User: The target is a four helix bundle protein from Cytophagales: MKLRHNFKNLMVWNKAVDMAVKVYQITSKFPNEEKFGMTSQMRRSSVSIPSNIAEGTARNSSKAFTNSLDISLGESFELETQTIIARRVGLLTQDDFESINHDIDEIQKMIIGFKSTVEQNPY

The starting binder is a nanobody: EVQLVESGGRLVRTGGSLRLSCAASGFISSVRIVGWFRQAPGKEREVVAAIKTGSDYAWHADFVKGRFTISRDNAKNTVYLQMNSLKPEDTAVYYCAADARRSRGTFGSYWGQGTQVTVSS

The predicted pose of the binder on its target:
Amino acid sequence: MKLRHNFKNLMVWNKAVDMAVKVYQITSKFPNEEKFGMTSQMRRSSVSIPSNIAEGTARNSSKAFTNSLDISLGESFELETQTIIARRVGLLTQDDFESINHDIDEIQKMIIGFKSTVEQNPY
Amino acid sequence: EVQLVESGGRLVRTGGSLRLSCAASGFISSVRIVGWFRQAPGKEREVVAAIKTGSDYAWHADFVKGRFTISRDNAKNTVYLQMNSLKPEDTAVYYCAADARRSRGTFGSYWGQGTQVTVSS
């Protein structure tokens, strides 16, 4: 096995998992009419962020790893957009919006920093 | 394709100040994040600060502790790094980088060529 990173030890993965749990908790308060709408979409995006980080750690090359990190970053912008919409239509309180968006900002910064590290250590 | 050109790096004394500029051109509408990174000799490149497109949110690394400030001038498509209270350990090549869409629709990293900052004791 040629794993260069144990994904469970990555701070960015752990923060992304914690954020996904928070999204589940917050969207459980959404009305039932959102079950197949914003609830489903936000949960899917939030789970995809740590999932793509973890998947990337098993890739055979740094190029493949950075591609997985780019997908994860893209999912984080999707979740960010969803939180903005959810706030504007009244599905999220201001406090919940700020809490999730703080997590999103931190995770995005960690991804770009981690991407730079992977790019500098090719395999 | 996005092109980034850094400028403003030079020799300064400890305690001095510099402002670095990162001018963006090309397909800049797809840029999501612009960041400053630095790499000292023999060290890995590290993120210094980042700013998101369309947002006032900026992030700064702990090691700059309010000494550095990232900002943006949208009219000039330019991102700045104001560097105050400079220390010899700030000596590095400073790079501007962007997360932006490639021609095939995927996102990736684009890097400038870097600008040298040297802080003398």

Where does it sit?

Advisor: It lies across a helical face. Its CDR loops meet target Leu73, Phe77 and Ile112 and the acidic Glu80 and Asp105, while its framework reaches the stretch from target Ile112 to Asn121. Numbering is sequential along each chain, with no antibody scheme. Every structure and binding outcome here comes from computation rather than experiment.

User: What does arginine in place of binder Gly105 do?

Advisor: It ranks far lower than the start. This CDR3 glycine has no steady target contact, and the variant cannot be placed with confidence, so the contacts leave the drop unexplained.

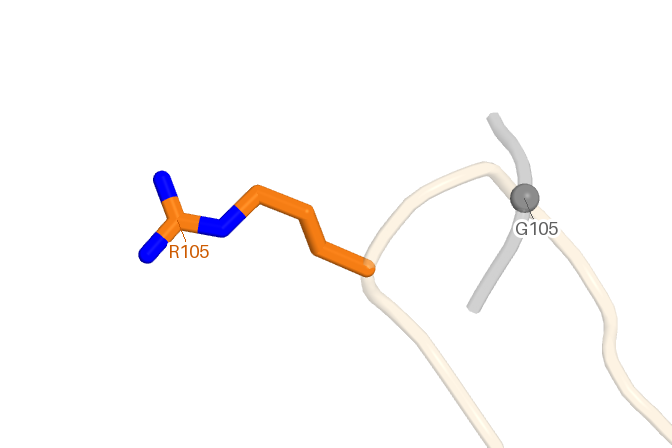
Arginine in place of Gly105, overlaid on the earlier pose, with the old side chain gray, the new one orange and no target residue (otherwise blue) near enough to draw. Only one of the repeated predictions is pictured each time, with dashes for its possible hydrogen bonds; the discussion ignores those that don't recur across predictions.

User: And leucine in place of Asp99?

Advisor: Predicted affinity is lower. The CDR3 aspartate rests against target Leu73, and the leucine variant has no reliable pose. A hydrophobic neighbour apparently does not make just any greasy side chain suitable.

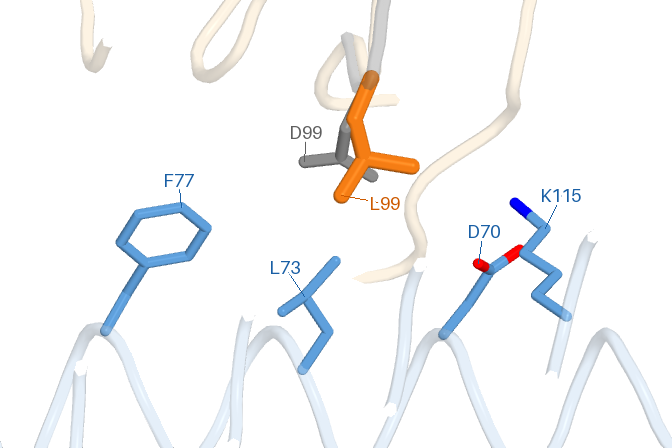
Leucine in place of Asp99, with target Asp70, Leu73, Phe77 and Lys115.

User: What about alanine in place of Lys52 with leucine in place of Tyr57?

Advisor: The pair ranks far worse. In CDR2, Lys52 forms salt bridges with target Glu80 and Asp105, and Tyr57 lies against Asp105. The variant's placement is uncertain. Removing a positive charge beside two acids plausibly hurts, but this step cannot separate the mutations.

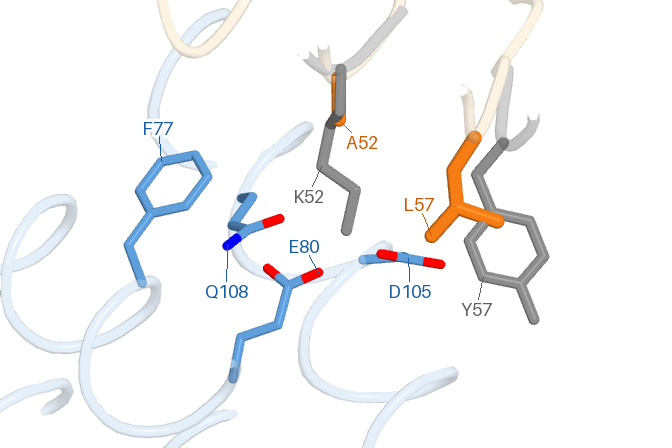
Alanine in place of Lys52 and leucine in place of Tyr57, overlaid on the earlier pose, with target Phe77, Glu80, Asp105 and Gln108.

User: Isoleucine in place of Arg32?

Advisor: Computed binding goes down sharply. Arg32, in CDR1, leans on target Phe77, and no dependable pose emerges with isoleucine. Branching close to the backbone may suit this loop poorly, though that is only an inference.

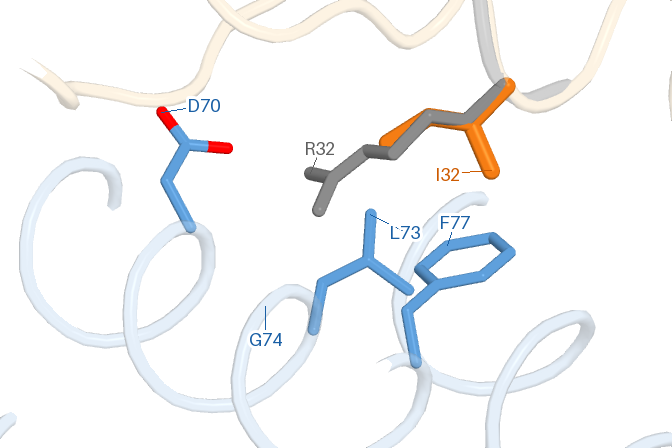
Isoleucine in place of Arg32, overlaid on the earlier pose, with target Asp70, Leu73, Gly74 and Phe77.

User: How does alanine in place of Gly108 fare?

Advisor: It ranks much lower. This CDR3 glycine only grazes target Asp70 and Lys115, and the variant has no trustworthy placement. Such faint contacts do not explain why one methyl group costs so much.

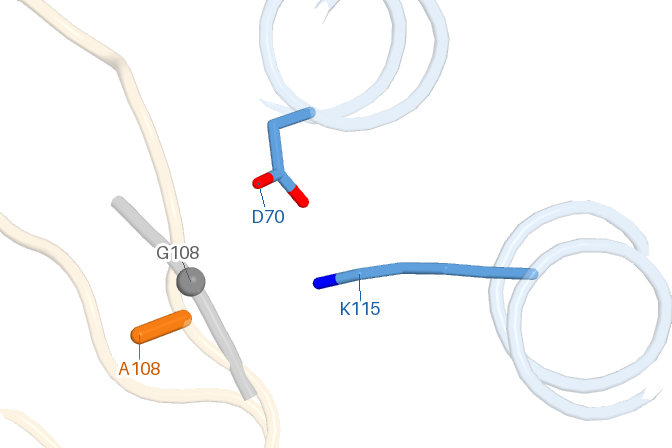
Alanine in place of Gly108, with target Asp70 and Lys115.

User: Serine in place of Ala50, together with proline in place of Asp99?

Advisor: Predicted affinity is far lower, so the start remains the parent sequence. Ala50 in CDR2 brushes target Ile112, and Asp99 meets target Leu73; where their replacements sit is unclear. Proline could distort CDR3, or serine could be too polar beside Ile112, but neither is tested alone.

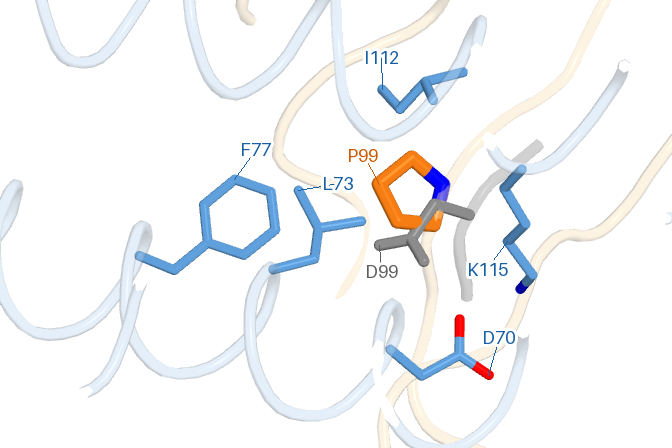
Proline in place of Asp99, with target Asp70, Leu73, Phe77, Ile112 and Lys115.

User: Lysine in place of Tyr57?

Advisor: This ranks higher and becomes the parent sequence. Lysine keeps the packing against target Asp105 and adds a salt bridge to it, so complementary charge is the likely benefit. Nearby, binder Lys52 gains contact with target Phe77, and binder Trp59 with target Gln108.

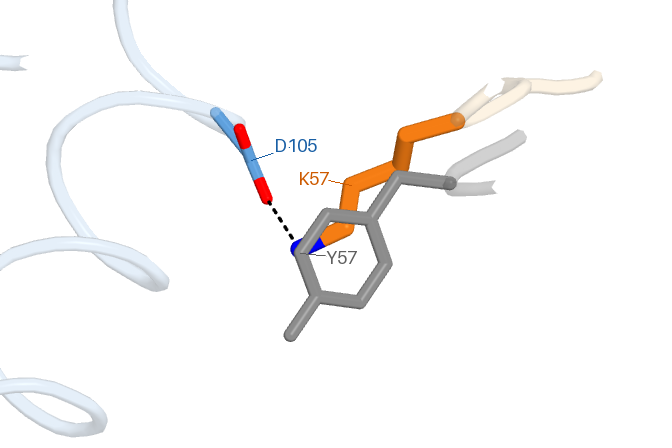
Lysine in place of Tyr57, with target Asp105.

User: Threonine in place of Ala58, plus arginine in place of Gly105?

Advisor: Computed binding goes up, and both mutations are carried forward. Position 58 in CDR2 has no steady target contact before or after, while Arg105 now skims target Asp70, Ile71 and Gly74. Binder Phe107 settles against target Leu73 and Gly74, and binder Asp99 gains a salt bridge to target Lys115. The previous step's added Lys52 and Trp59 contacts disappear, as does a hydrogen bond from binder Gln39 to target Gln120.

Better seating of CDR3 may explain the gain. Since the same arginine ranks far lower alone in the start, its effect may depend on Lys57 or Thr58, and neither new mutation can take sole credit.

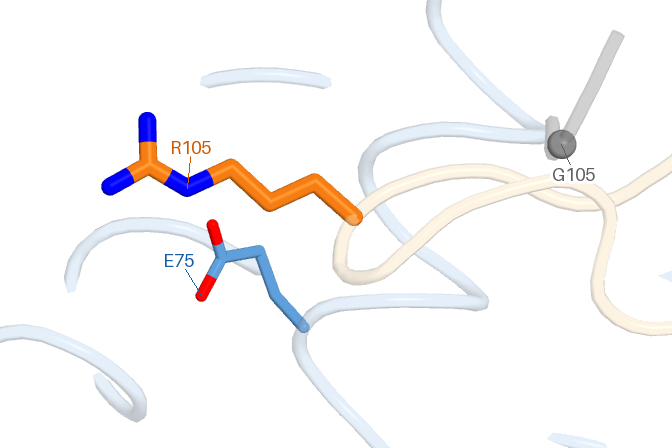
Arginine in place of Gly105, with the old binder overlaid on the new pose and target Glu75 drawn.

User: Glutamate in place of Trp59 and valine in place of Arg105?

Advisor: Together they rank far worse than the parent sequence. Trp59 in CDR2 covers target Asp105 and Lys109 and hydrogen-bonds to the Asp105 backbone, whereas binder Arg105 touches the target only lightly. The variant yields no convincing pose. Trading a broad ring for an acid beside Asp105 looks unfavorable, though valine may contribute too.

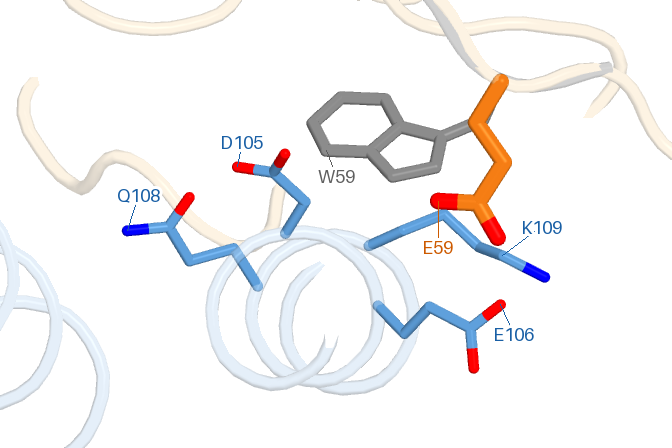
Glutamate in place of Trp59, overlaid on the earlier pose, with target Asp105, Glu106, Gln108 and Lys109.

User: What happens with phenylalanine in place of Asp99?

Advisor: Predicted affinity is higher, and Phe99 joins the parent sequence. The aspartate touches target Leu73 and pairs with Lys115, but also sits near the like-charged Asp70. Phenylalanine instead packs against target Ile112, and binder Gln39 regains its hydrogen bond to Gln120. Relief of repulsion may help, yet leucine also removes the charge and ranks lower in the start, so ring shape or the changed background probably matters.

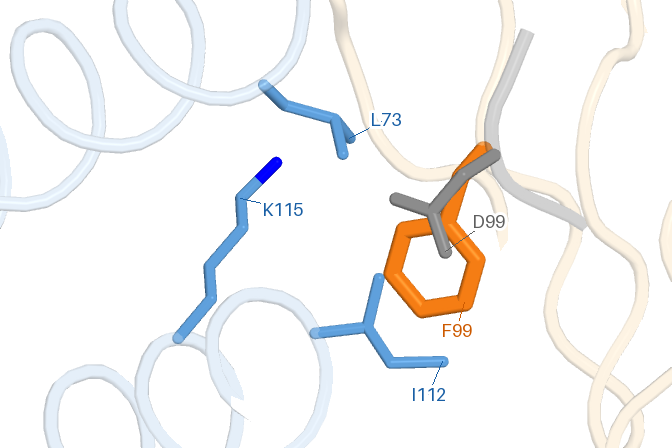
Phenylalanine in place of Asp99, with target Leu73, Ile112 and Lys115.

User: Glycine in place of Arg32?

Advisor: The ranking is about level, and the parent sequence keeps arginine. Contact with target Phe77 dwindles to a graze. Meanwhile, binder Thr106 meets target Ile71, and binder Phe107 trades packing against target Asp70 for a hydrogen bond between their backbones. These shifts may compensate, and arginine seems dispensable here.

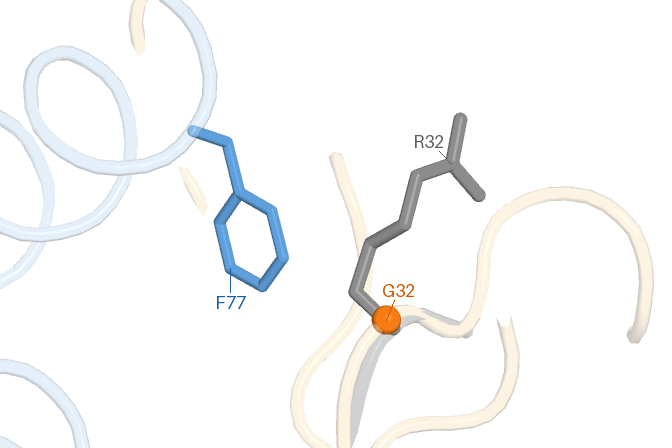
Glycine in place of Arg32, with target Phe77.

User: Phenylalanine in place of Lys52?

Advisor: Computed binding goes down steeply. Lysine bridges target Glu80 and Asp105 and hydrogen-bonds to Gln108, while the ring offers only packing against Phe77 and Gln108. Binder Lys57 picks up a salt bridge to Glu80, and binder Glu44 loses its hydrogen bond to target Asn121. Packing seems a poor substitute for a positive charge between these acids.

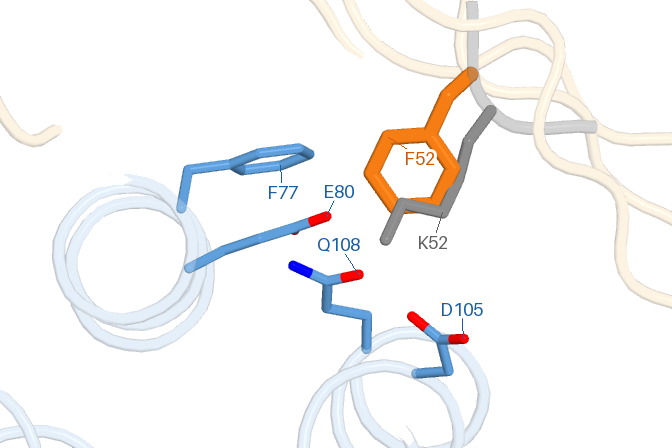
Phenylalanine in place of Lys52, with target Phe77, Glu80, Asp105 and Gln108.

User: Histidine in place of Phe107?

Advisor: That ranks lower. The CDR3 phenylalanine spreads over target Asp70, Leu73, Gly74 and Phe77, whereas histidine just reaches Asp70. Binder Trp59 also loses its packing against target Asp105. The smaller, more polar ring probably covers this largely nonpolar patch less well.

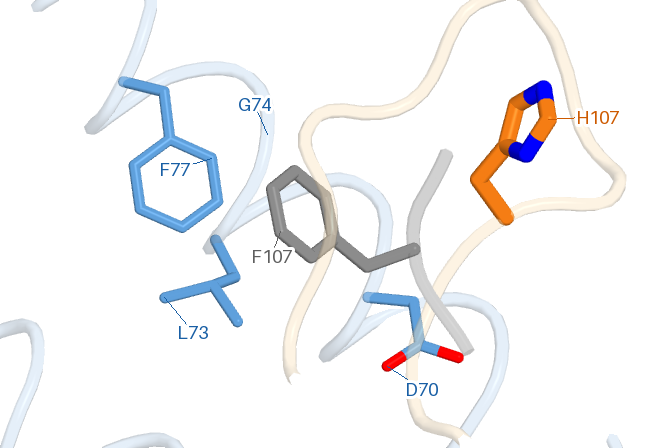
Histidine in place of Phe107, with target Asp70, Leu73, Gly74 and Phe77.

User: Serine in place of Gly108?

Advisor: Predicted affinity is essentially unchanged, so glycine stays. Of its light contacts with target Asp70 and Lys115, serine retains the latter. Binder Arg104 gains a salt bridge to target Glu78, while Trp59 stops packing against target Asp105. Position 108 can thus accept a small side chain in this parent sequence, despite alanine's result in the start.

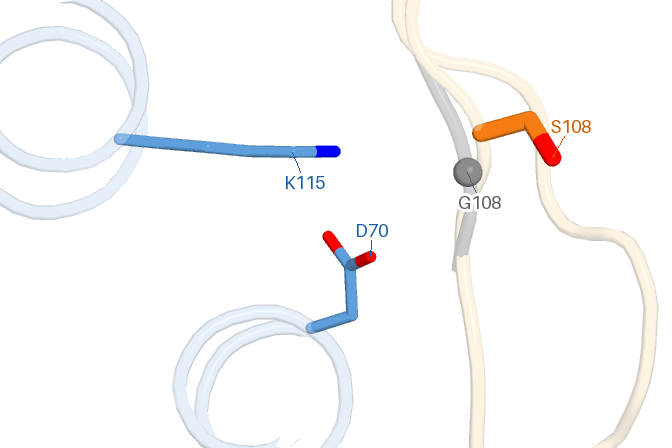
Serine in place of Gly108, with target Asp70 and Lys115.

User: Tryptophan in place of Ile33, with histidine in place of Phe107?

Advisor: This step ranks far worse. Ile33 in CDR1 nestles against target Phe77 and Ile112, and Phe107 covers the adjoining patch; the variant cannot be positioned reliably. Histidine alone costs less, suggesting that tryptophan adds a penalty, perhaps through crowding.

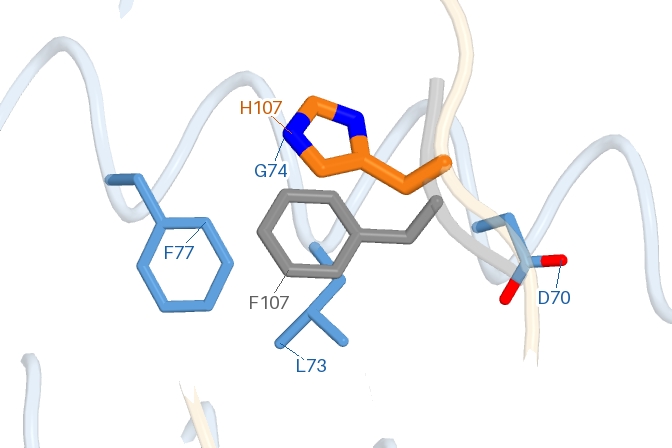
Histidine in place of Phe107 in the double mutant, with target Asp70, Leu73, Gly74 and Phe77.

User: Which design ranks best overall?

Advisor: The one carrying Lys57, Thr58, Phe99 and Arg105, which ranks far above the start and has a confidently predicted interface: EVQLVESGGRLVRTGGSLRLSCAASGFISSVRIVGWFRQAPGKEREVVAAIKTGSDKTWHADFVKGRFTISRDNAKNTVYLQMNSLKPEDTAVYYCAAFARRSRRTFGSYWGQGTQVTVSS

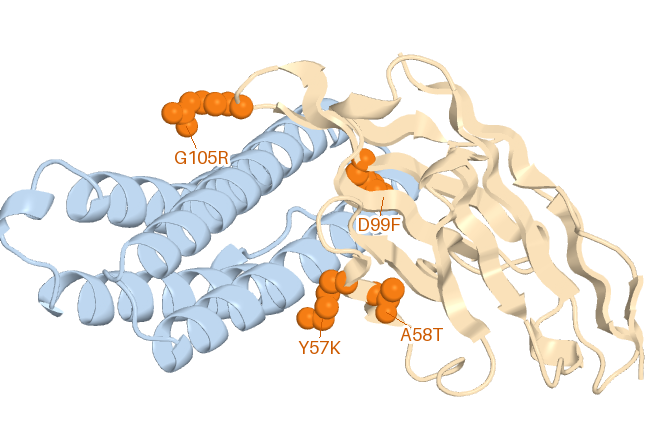
The whole final complex, with the target pale blue, the binder pale orange and side chains that differ from the start as orange spheres.

User: What does this target want from a binder?

Advisor: The predictions favor lysines at binder positions 52 and 57, facing the acidic patch of target Glu80 and Asp105, with Trp59 lying over Asp105 and Lys109. They also favor hydrophobic cover for target Leu73, Gly74, Phe77 and Ile112, supplied by binder Ile33 and the rings of Phe99 and Phe107. Binder Gln39, Glu44, Arg45 and Ser109 make polar contacts along target Lys115 to Asn121, and binder Phe37 rests on Ser116, though no step varies them.

They disfavor an aromatic ring at 52 and a more polar ring at 107. Less certainly, because these come in paired mutations, they argue against extra bulk at 33, an acid at 59 and proline at 99. Positions 32, 105 and 108 give mixed results, so mutations there are best judged in the sequence that will carry them.